The starting design is a nanobody directed at an acyl-CoA thioester hydrolase from Bacillales.

Target sequence: MLTQASWFTHPLRVRYQETDQMGVVFHGNYVTWFEIGRTEWIRNAGYSYKEIEANGLLLPVVDLECRYILPARYDDMVIVCTRIGACTPVRVTFESQVRRVGKEEFEAGVFAGSDQLPGELLVEGGTKHVWVNASWQPARLNKVMPELFNLLLTK

Starting nanobody: DVQLVESGGGLVQPGGSLRLSCAASGDTFGDYTFGWYRQAPGKQRELVATIYTDDDTYYADSVKGRFTISRDNAKNTVYLQMNSLRPEDTAVYYCNAEYFAGGRLIDEYWGQGTLVTVSS

Co-folded model of the target and the binder:
Amino acid sequence: MLTQASWFTHPLRVRYQETDQMGVVFHGNYVTWFEIGRTEWIRNAGYSYKEIEANGLLLPVVDLECRYILPARYDDMVIVCTRIGACTPVRVTFESQVRRVGKEEFEAGVFAGSDQLPGELLVEGGTKHVWVNASWQPARLNKVMPELFNLLLTK
Amino acid sequence: DVQLVESGGGLVQPGGSLRLSCAASGDTFGDYTFGWYRQAPGKQRELVATIYTDDDTYYADSVKGRFTISRDNAKNTVYLQMNSLRPEDTAVYYCNAEYFAGGRLIDEYWGQGTLVTVSS
């Protein structure tokens, strides 16, 4: 029986360069924030993409969903929320949210282990990935890095 | 396009056996990775077993040693032999087919599902 993974959060203050002429965060920057969330998620789990790539694996994004609900603005305090979704030997899915928070939530830092997230939902979505080798052929994570595969199944 | 039709579900006593079948129609059966997934009421869908194009297999820990995935390329059919069934195996079982090219998932297909109920 699978249980739903807990959320991992990464705080981020919106920078001036991330905003556009409309006075809000440019819609493309949320994709970069999703990537930050995944990178920090895997590092918190005890790995880095650099280590994974040294083992001959790449993890390209094959699908992205991004639903823009409310805009982030310059100097907002936000959290980038990431949790693992479906996981098979060849595929992994991440769920992502960006939420505006107050000072207390922002300064409290990272948290995992809850179905509930604080703040105002701004953007939600996620990414689907396929494990590949250096020749861009599908790789079976349970064969190449079995300890990482088992870790992804438990998170 | 590929169409997948599952069959073989039903009611079975604990400790019993069932064999599920997934008939695939369409082109290039041999190019697909096939999987069985299951979804119990109120739970998320989970992977049960996979058979790859080179006939290597993967099993979830919950079914290892009890379930066997196989395929018959002549009949374009994938099977799931389920032995030593337990009440927690009760679920709708779905057949899945995936085609990968260039490191990408190009096509993904699902059947409509077949119900397996394990109860006394």

Residues are numbered sequentially along each chain, not by an antibody scheme. All structures and binding effects here are computed predictions, not experimental findings.

In the nanobody's CDR2, Asp54 and Asp56 form salt bridges to the target's Arg140, and Asp56 also reaches its Lys143. Tyr52 rests against target Arg140, Tyr58 against target Pro89 and Phe149, and framework Leu47 against target Thr88. In CDR3, Glu98 and Glu108 pair with target Arg91, Phe100 lies across target Val90, Arg91, Val130 and Pro138, and Gly103 makes a backbone hydrogen bond to target Trp136. Each new design swaps nanobody residues in the incumbent, the best design so far, and is compared with it.

The first design changes tyrosine 52 to phenylalanine and threonine 53 to asparagine. The modelled interface improves. Without its hydroxyl, the ring keeps target Arg140 and adds Pro89, a plausible partner for a nonpolar side chain. Asn53 only grazes target Arg140. Either swap could be responsible, and both carry forward.

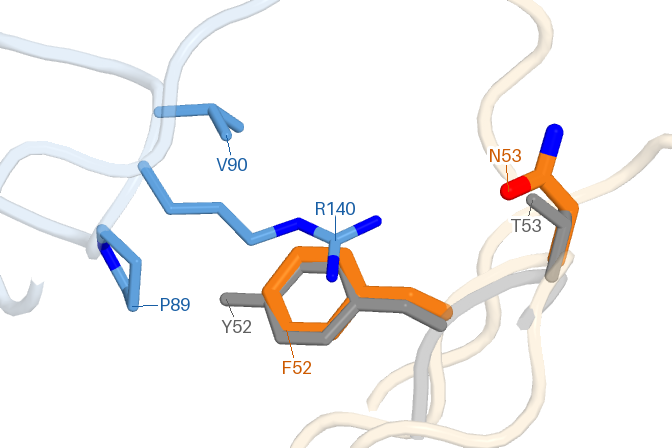
Tyrosine 52 to phenylalanine and threonine 53 to asparagine near target Pro89, Val90 and Arg140, with old side chains gray, new ones orange and target residues blue. Throughout, dashed lines are the polar contacts of just the one model drawn; some don't hold up in repeat predictions, and the text doesn't count them.

Next come threonine 33 to asparagine, in CDR1, and glutamate 108 to aspartate, for a predicted gain. Position 33 has no steady contact either way. The shorter Asp108 keeps the salt bridge to target Arg91, and the nanobody's Leu105 now settles against that arginine, perhaps giving a snugger fit. This becomes the incumbent.

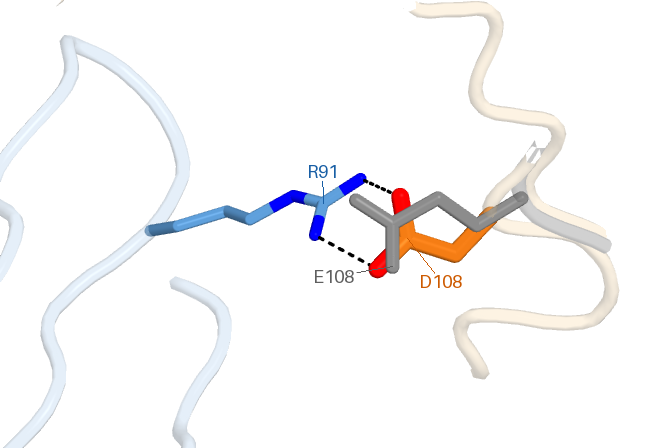
Glutamate 108 to aspartate beside target Arg91.

Swapping phenylalanine 100 to isoleucine and aspartate 107 to glycine is predicted to stabilize the complex. Ile100 covers target Val90, Val130 and Pro138 as the ring did, and its branched shape may suit this nonpolar patch. Position 107 makes no steady contact, and Gly103 loses its hydrogen bond to target Trp136, so the contacts alone do not explain the gain. Both swaps are kept.

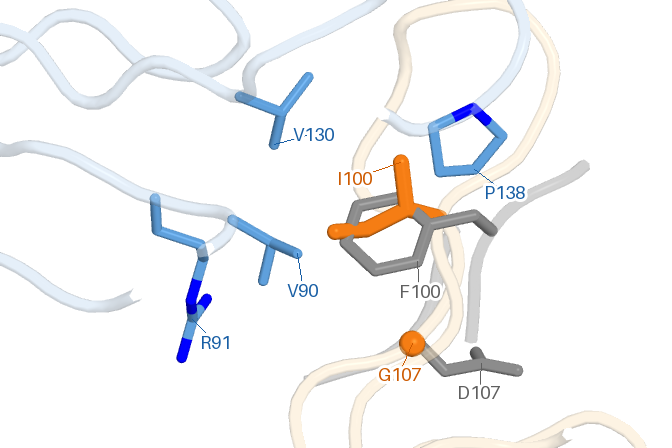
Phenylalanine 100 to isoleucine and aspartate 107 to glycine, with target Val90, Arg91, Val130 and Pro138.

With aspartate 56 to asparagine and arginine 104 to tryptophan, the modelled interface deteriorates sharply. Asn56 is similar in size but neutral, and the salt bridges to target Arg140 and Lys143 fade to glancing contacts. Position 104 touches the target only lightly before and after, so the missing charge is the likelier cause. The incumbent stays.

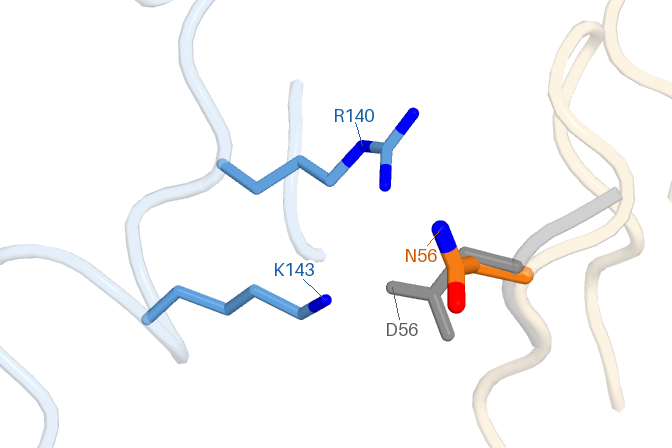
Aspartate 56 to asparagine beside target Arg140 and Lys143.

Phenylalanine 52 to glutamate, together with aspartate 108 to glutamate, brings a large predicted loss. The nanobody can no longer be placed reliably. Glu108 paired with target Arg91 in the starting design, so suspicion falls on position 52, where a charge replaces the ring lying on target Pro89 and Arg140. Neither swap is kept.

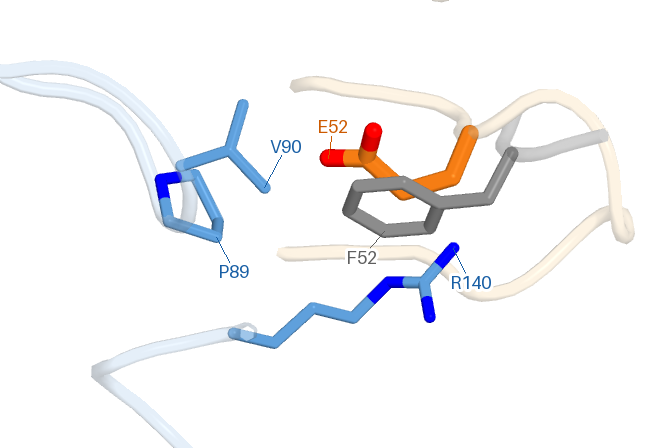
Phenylalanine 52 to glutamate, with target Pro89, Val90 and Arg140.

Changing glycine 102 to leucine and glycine 103 to serine is predicted to destabilize the complex. Leu102 still only brushes target Trp136. Ser103 sits closer against it, and Ile100 reaches target Arg91, yet the design is rejected. The contacts do not explain this; the loop may need the backbone freedom of glycine.

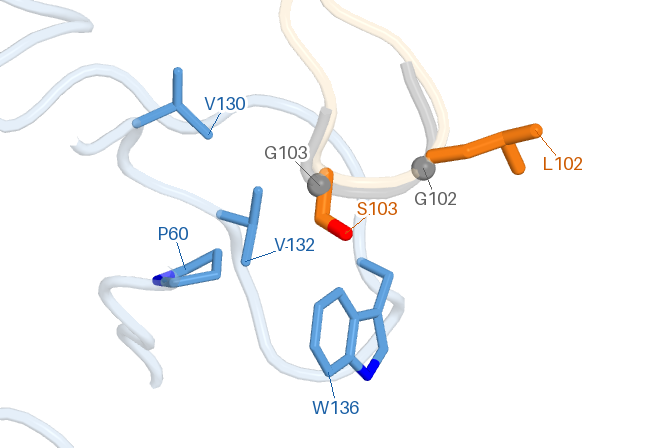
Glycine 102 to leucine and glycine 103 to serine near target Pro60, Val130, Val132 and Trp136.

Aspartate 56 to glycine and glutamate 98 to serine produce a large predicted loss, with no dependable binding arrangement. The swaps remove an acid facing target Arg140 and Lys143 and another facing target Arg91, probably weakening both charged anchors at once. The incumbent holds.

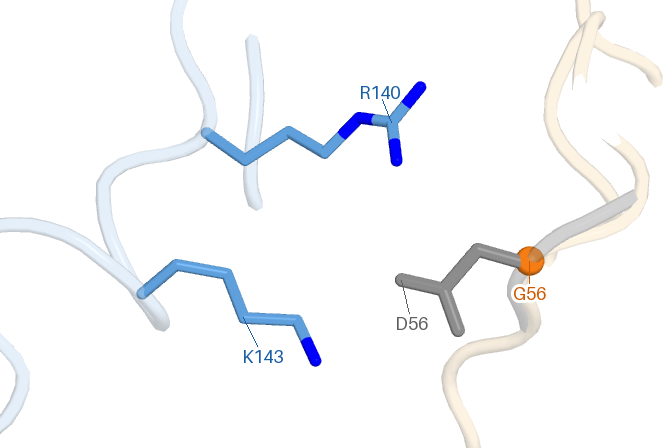
Aspartate 56 to glycine, laid onto the incumbent's pose, with target Arg140 and Lys143.

When glutamate 98 to glutamine accompanies aspartate 108 to glutamate, the modelled interface deteriorates severely and the nanobody's placement becomes uncertain. Both positions had paired with target Arg91. Position 108 remains acidic, whereas glutamine can hydrogen bond but cannot form a salt bridge, which points toward position 98. The pair is dropped.

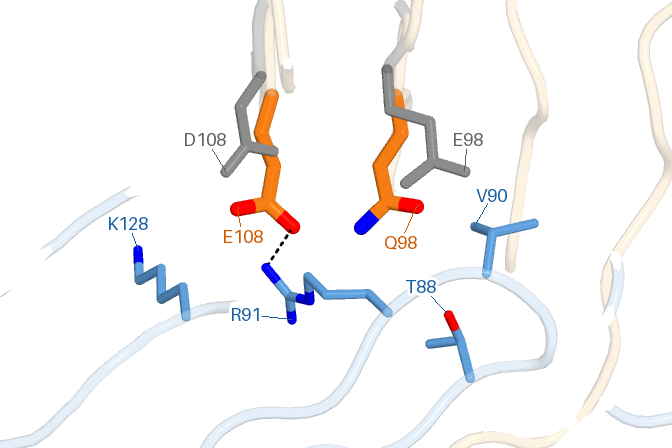
Glutamate 98 to glutamine and aspartate 108 to glutamate, with target Thr88, Val90, Arg91 and Lys128.

Glutamate 98 to histidine with leucine 105 to tyrosine is predicted to destabilize the complex greatly. The nanobody shifts, and His98 merely skims target Val90 and Arg91. Where Leu105 fitted against target Val62 and Arg91, the bulkier tyrosine just grazes Val62. Lost charge and poorer fit may both contribute, and the incumbent remains.

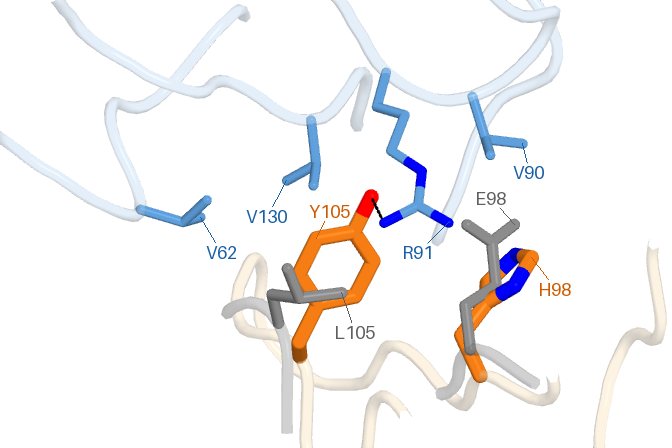
Glutamate 98 to histidine and leucine 105 to tyrosine near target Val62, Val90, Arg91 and Val130.

A design with glycine 30 to threonine and glutamate 98 to phenylalanine gives a predicted loss. Position 30 stays clear of the target. Phe98 trades the salt bridge for packing on target Val90 and Arg91. The nanobody's Phe52 gains target Val90 and its Asn96 hydrogen bonds to target Arg91, while Leu105 slips off that arginine. The new contacts may only partly replace the charge, and the design is set aside.

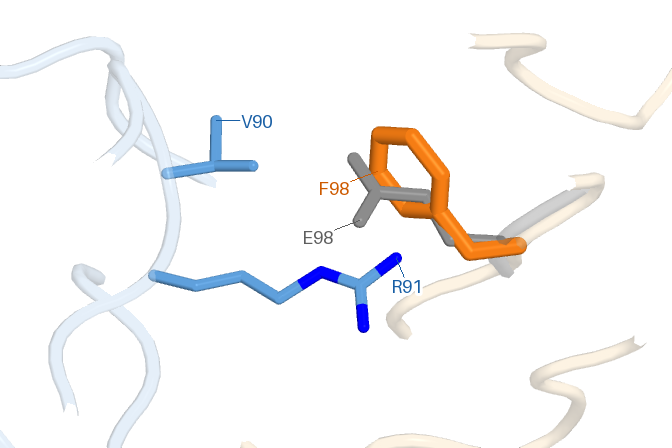
Glutamate 98 to phenylalanine beside target Val90 and Arg91.

After asparagine 33 to phenylalanine and isoleucine 100 to leucine, the modelled interface deteriorates. Phe33 reaches target Val90 and Pro138, Leu100 keeps isoleucine's partners, and Gly103 regains its hydrogen bond to target Trp136. Added contacts do not explain a loss, though the two side chains might crowd the same patch. The incumbent stands.

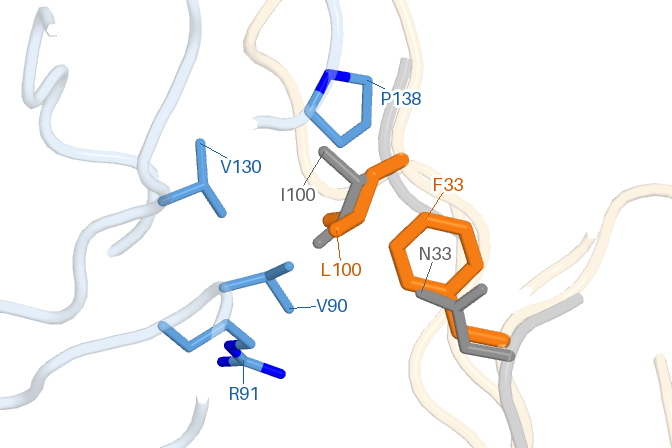
Asparagine 33 to phenylalanine and isoleucine 100 to leucine, with target Val90, Arg91, Val130 and Pro138.

Aspartate 31 to isoleucine and glycine 107 to aspartate leave the modelled interface essentially unchanged, so the incumbent is retained. Neither position has a steady target contact before or after. Restoring Asp107 at no apparent cost suggests that Ile100 drove the earlier gain, although the swap at 31 could mask an effect.

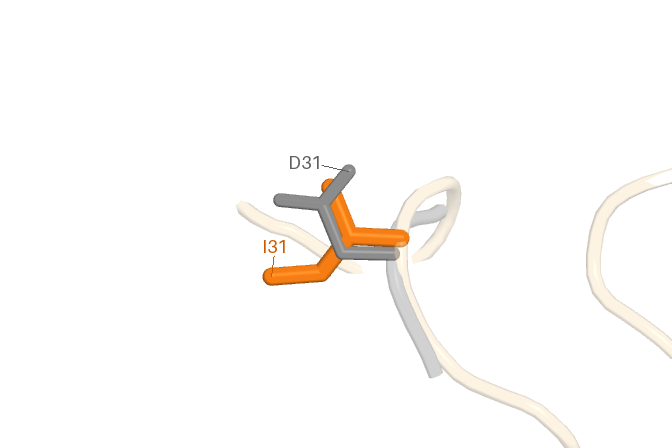
Aspartate 31 to isoleucine, with no target residue close enough to draw.

Phenylalanine 52 to serine plus aspartate 108 to alanine is predicted to destabilize the complex severely, and no trustworthy pose emerges. Serine is probably too small to cover target Pro89 and Arg140, and alanine cannot form a salt bridge to target Arg91. Their effects cannot be separated, and both are discarded.

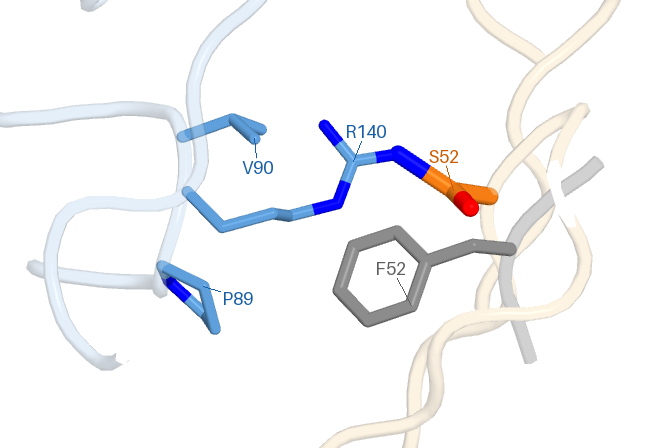
Phenylalanine 52 to serine, with target Pro89, Val90 and Arg140.

A predicted loss follows leucine 105 to methionine and aspartate 108 to asparagine. Met105 keeps target Arg91 but gives up Val62, and neutral Asn108 hardly meets the arginine. A new hydrogen bond from the nanobody's Tyr37 to target Arg91 apparently cannot make up for the missing salt bridge and packing. The incumbent stays.

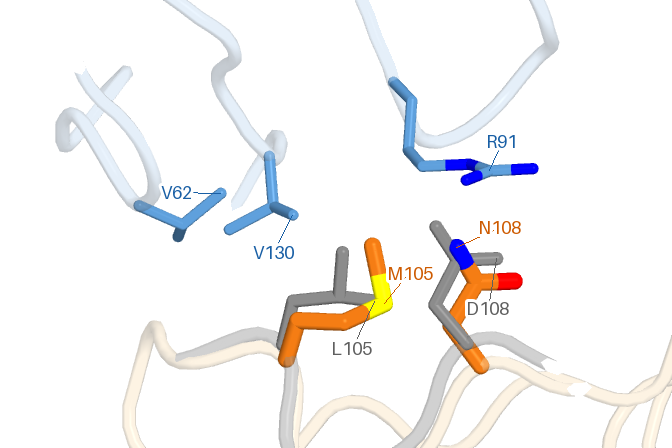
Leucine 105 to methionine and aspartate 108 to asparagine near target Val62, Arg91 and Val130.

With tyrosine 58 to tryptophan and aspartate 108 to glutamate, the modelled interface deteriorates. Trp58 adds target Asn142 and Leu153 to Pro89 and Phe149, Glu108 pairs with target Lys128 as well as Arg91, and Ile100 reaches that arginine too. These contacts do not account for the outcome; the larger side chains may simply fit less comfortably. Neither carries forward.

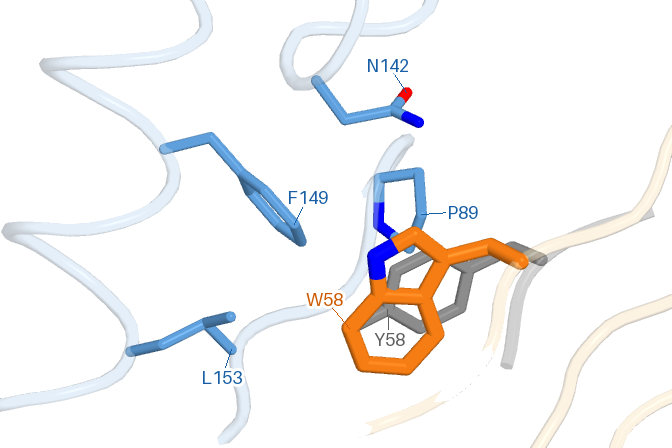
Tyrosine 58 to tryptophan, with target Pro89, Asn142, Phe149 and Leu153.

The best design overall is the third, carrying Asn33, Phe52, Asn53, Ile100, Gly107 and Asp108. It shows a large predicted gain over the start, and its interface is modelled with confidence.

Final nanobody: DVQLVESGGGLVQPGGSLRLSCAASGDTFGDYNFGWYRQAPGKQRELVATIFNDDDTYYADSVKGRFTISRDNAKNTVYLQMNSLRPEDTAVYYCNAEYIAGGRLIGDYWGQGTLVTVSS

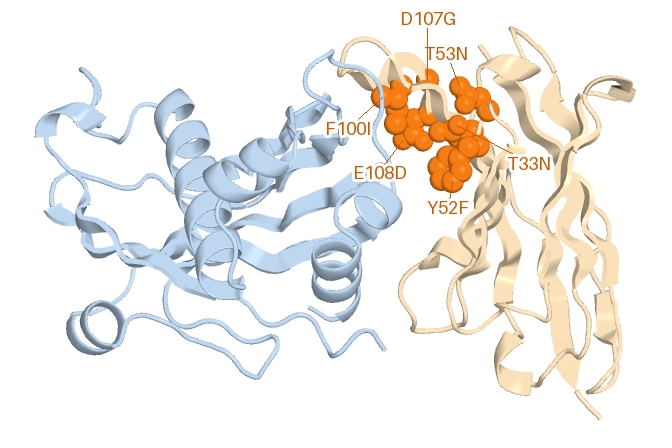
The whole final complex, with the target pale blue, the nanobody pale orange and side chains that differ from the start as orange spheres.

For this target, the predictions favor acids at two basic sites: the nanobody's Asp54 and Asp56 facing target Arg140, with Asp56 also meeting Lys143, and its Glu98 and Asp108 facing target Arg91. Around these they favor largely nonpolar side chains: Phe52 and Tyr58 on target Pro89, Ile100 on target Val90, Val130 and Pro138, Leu105 on target Val62 and Arg91, and Leu47 on target Thr88. Positions 47 and 54 were never varied, so their support rests on contacts alone.

The predictions argue against removing the charge at 56, 98 or 108, replacing the ring at 52 with a small or charged residue, and exchanging the glycines at 102 and 103 together. Because swaps came in pairs, each individual preference is an inference. Extra bulk at 33 or 58 added contacts in designs that fared worse, so the models appear to reward matched charge and fit over sheer coverage.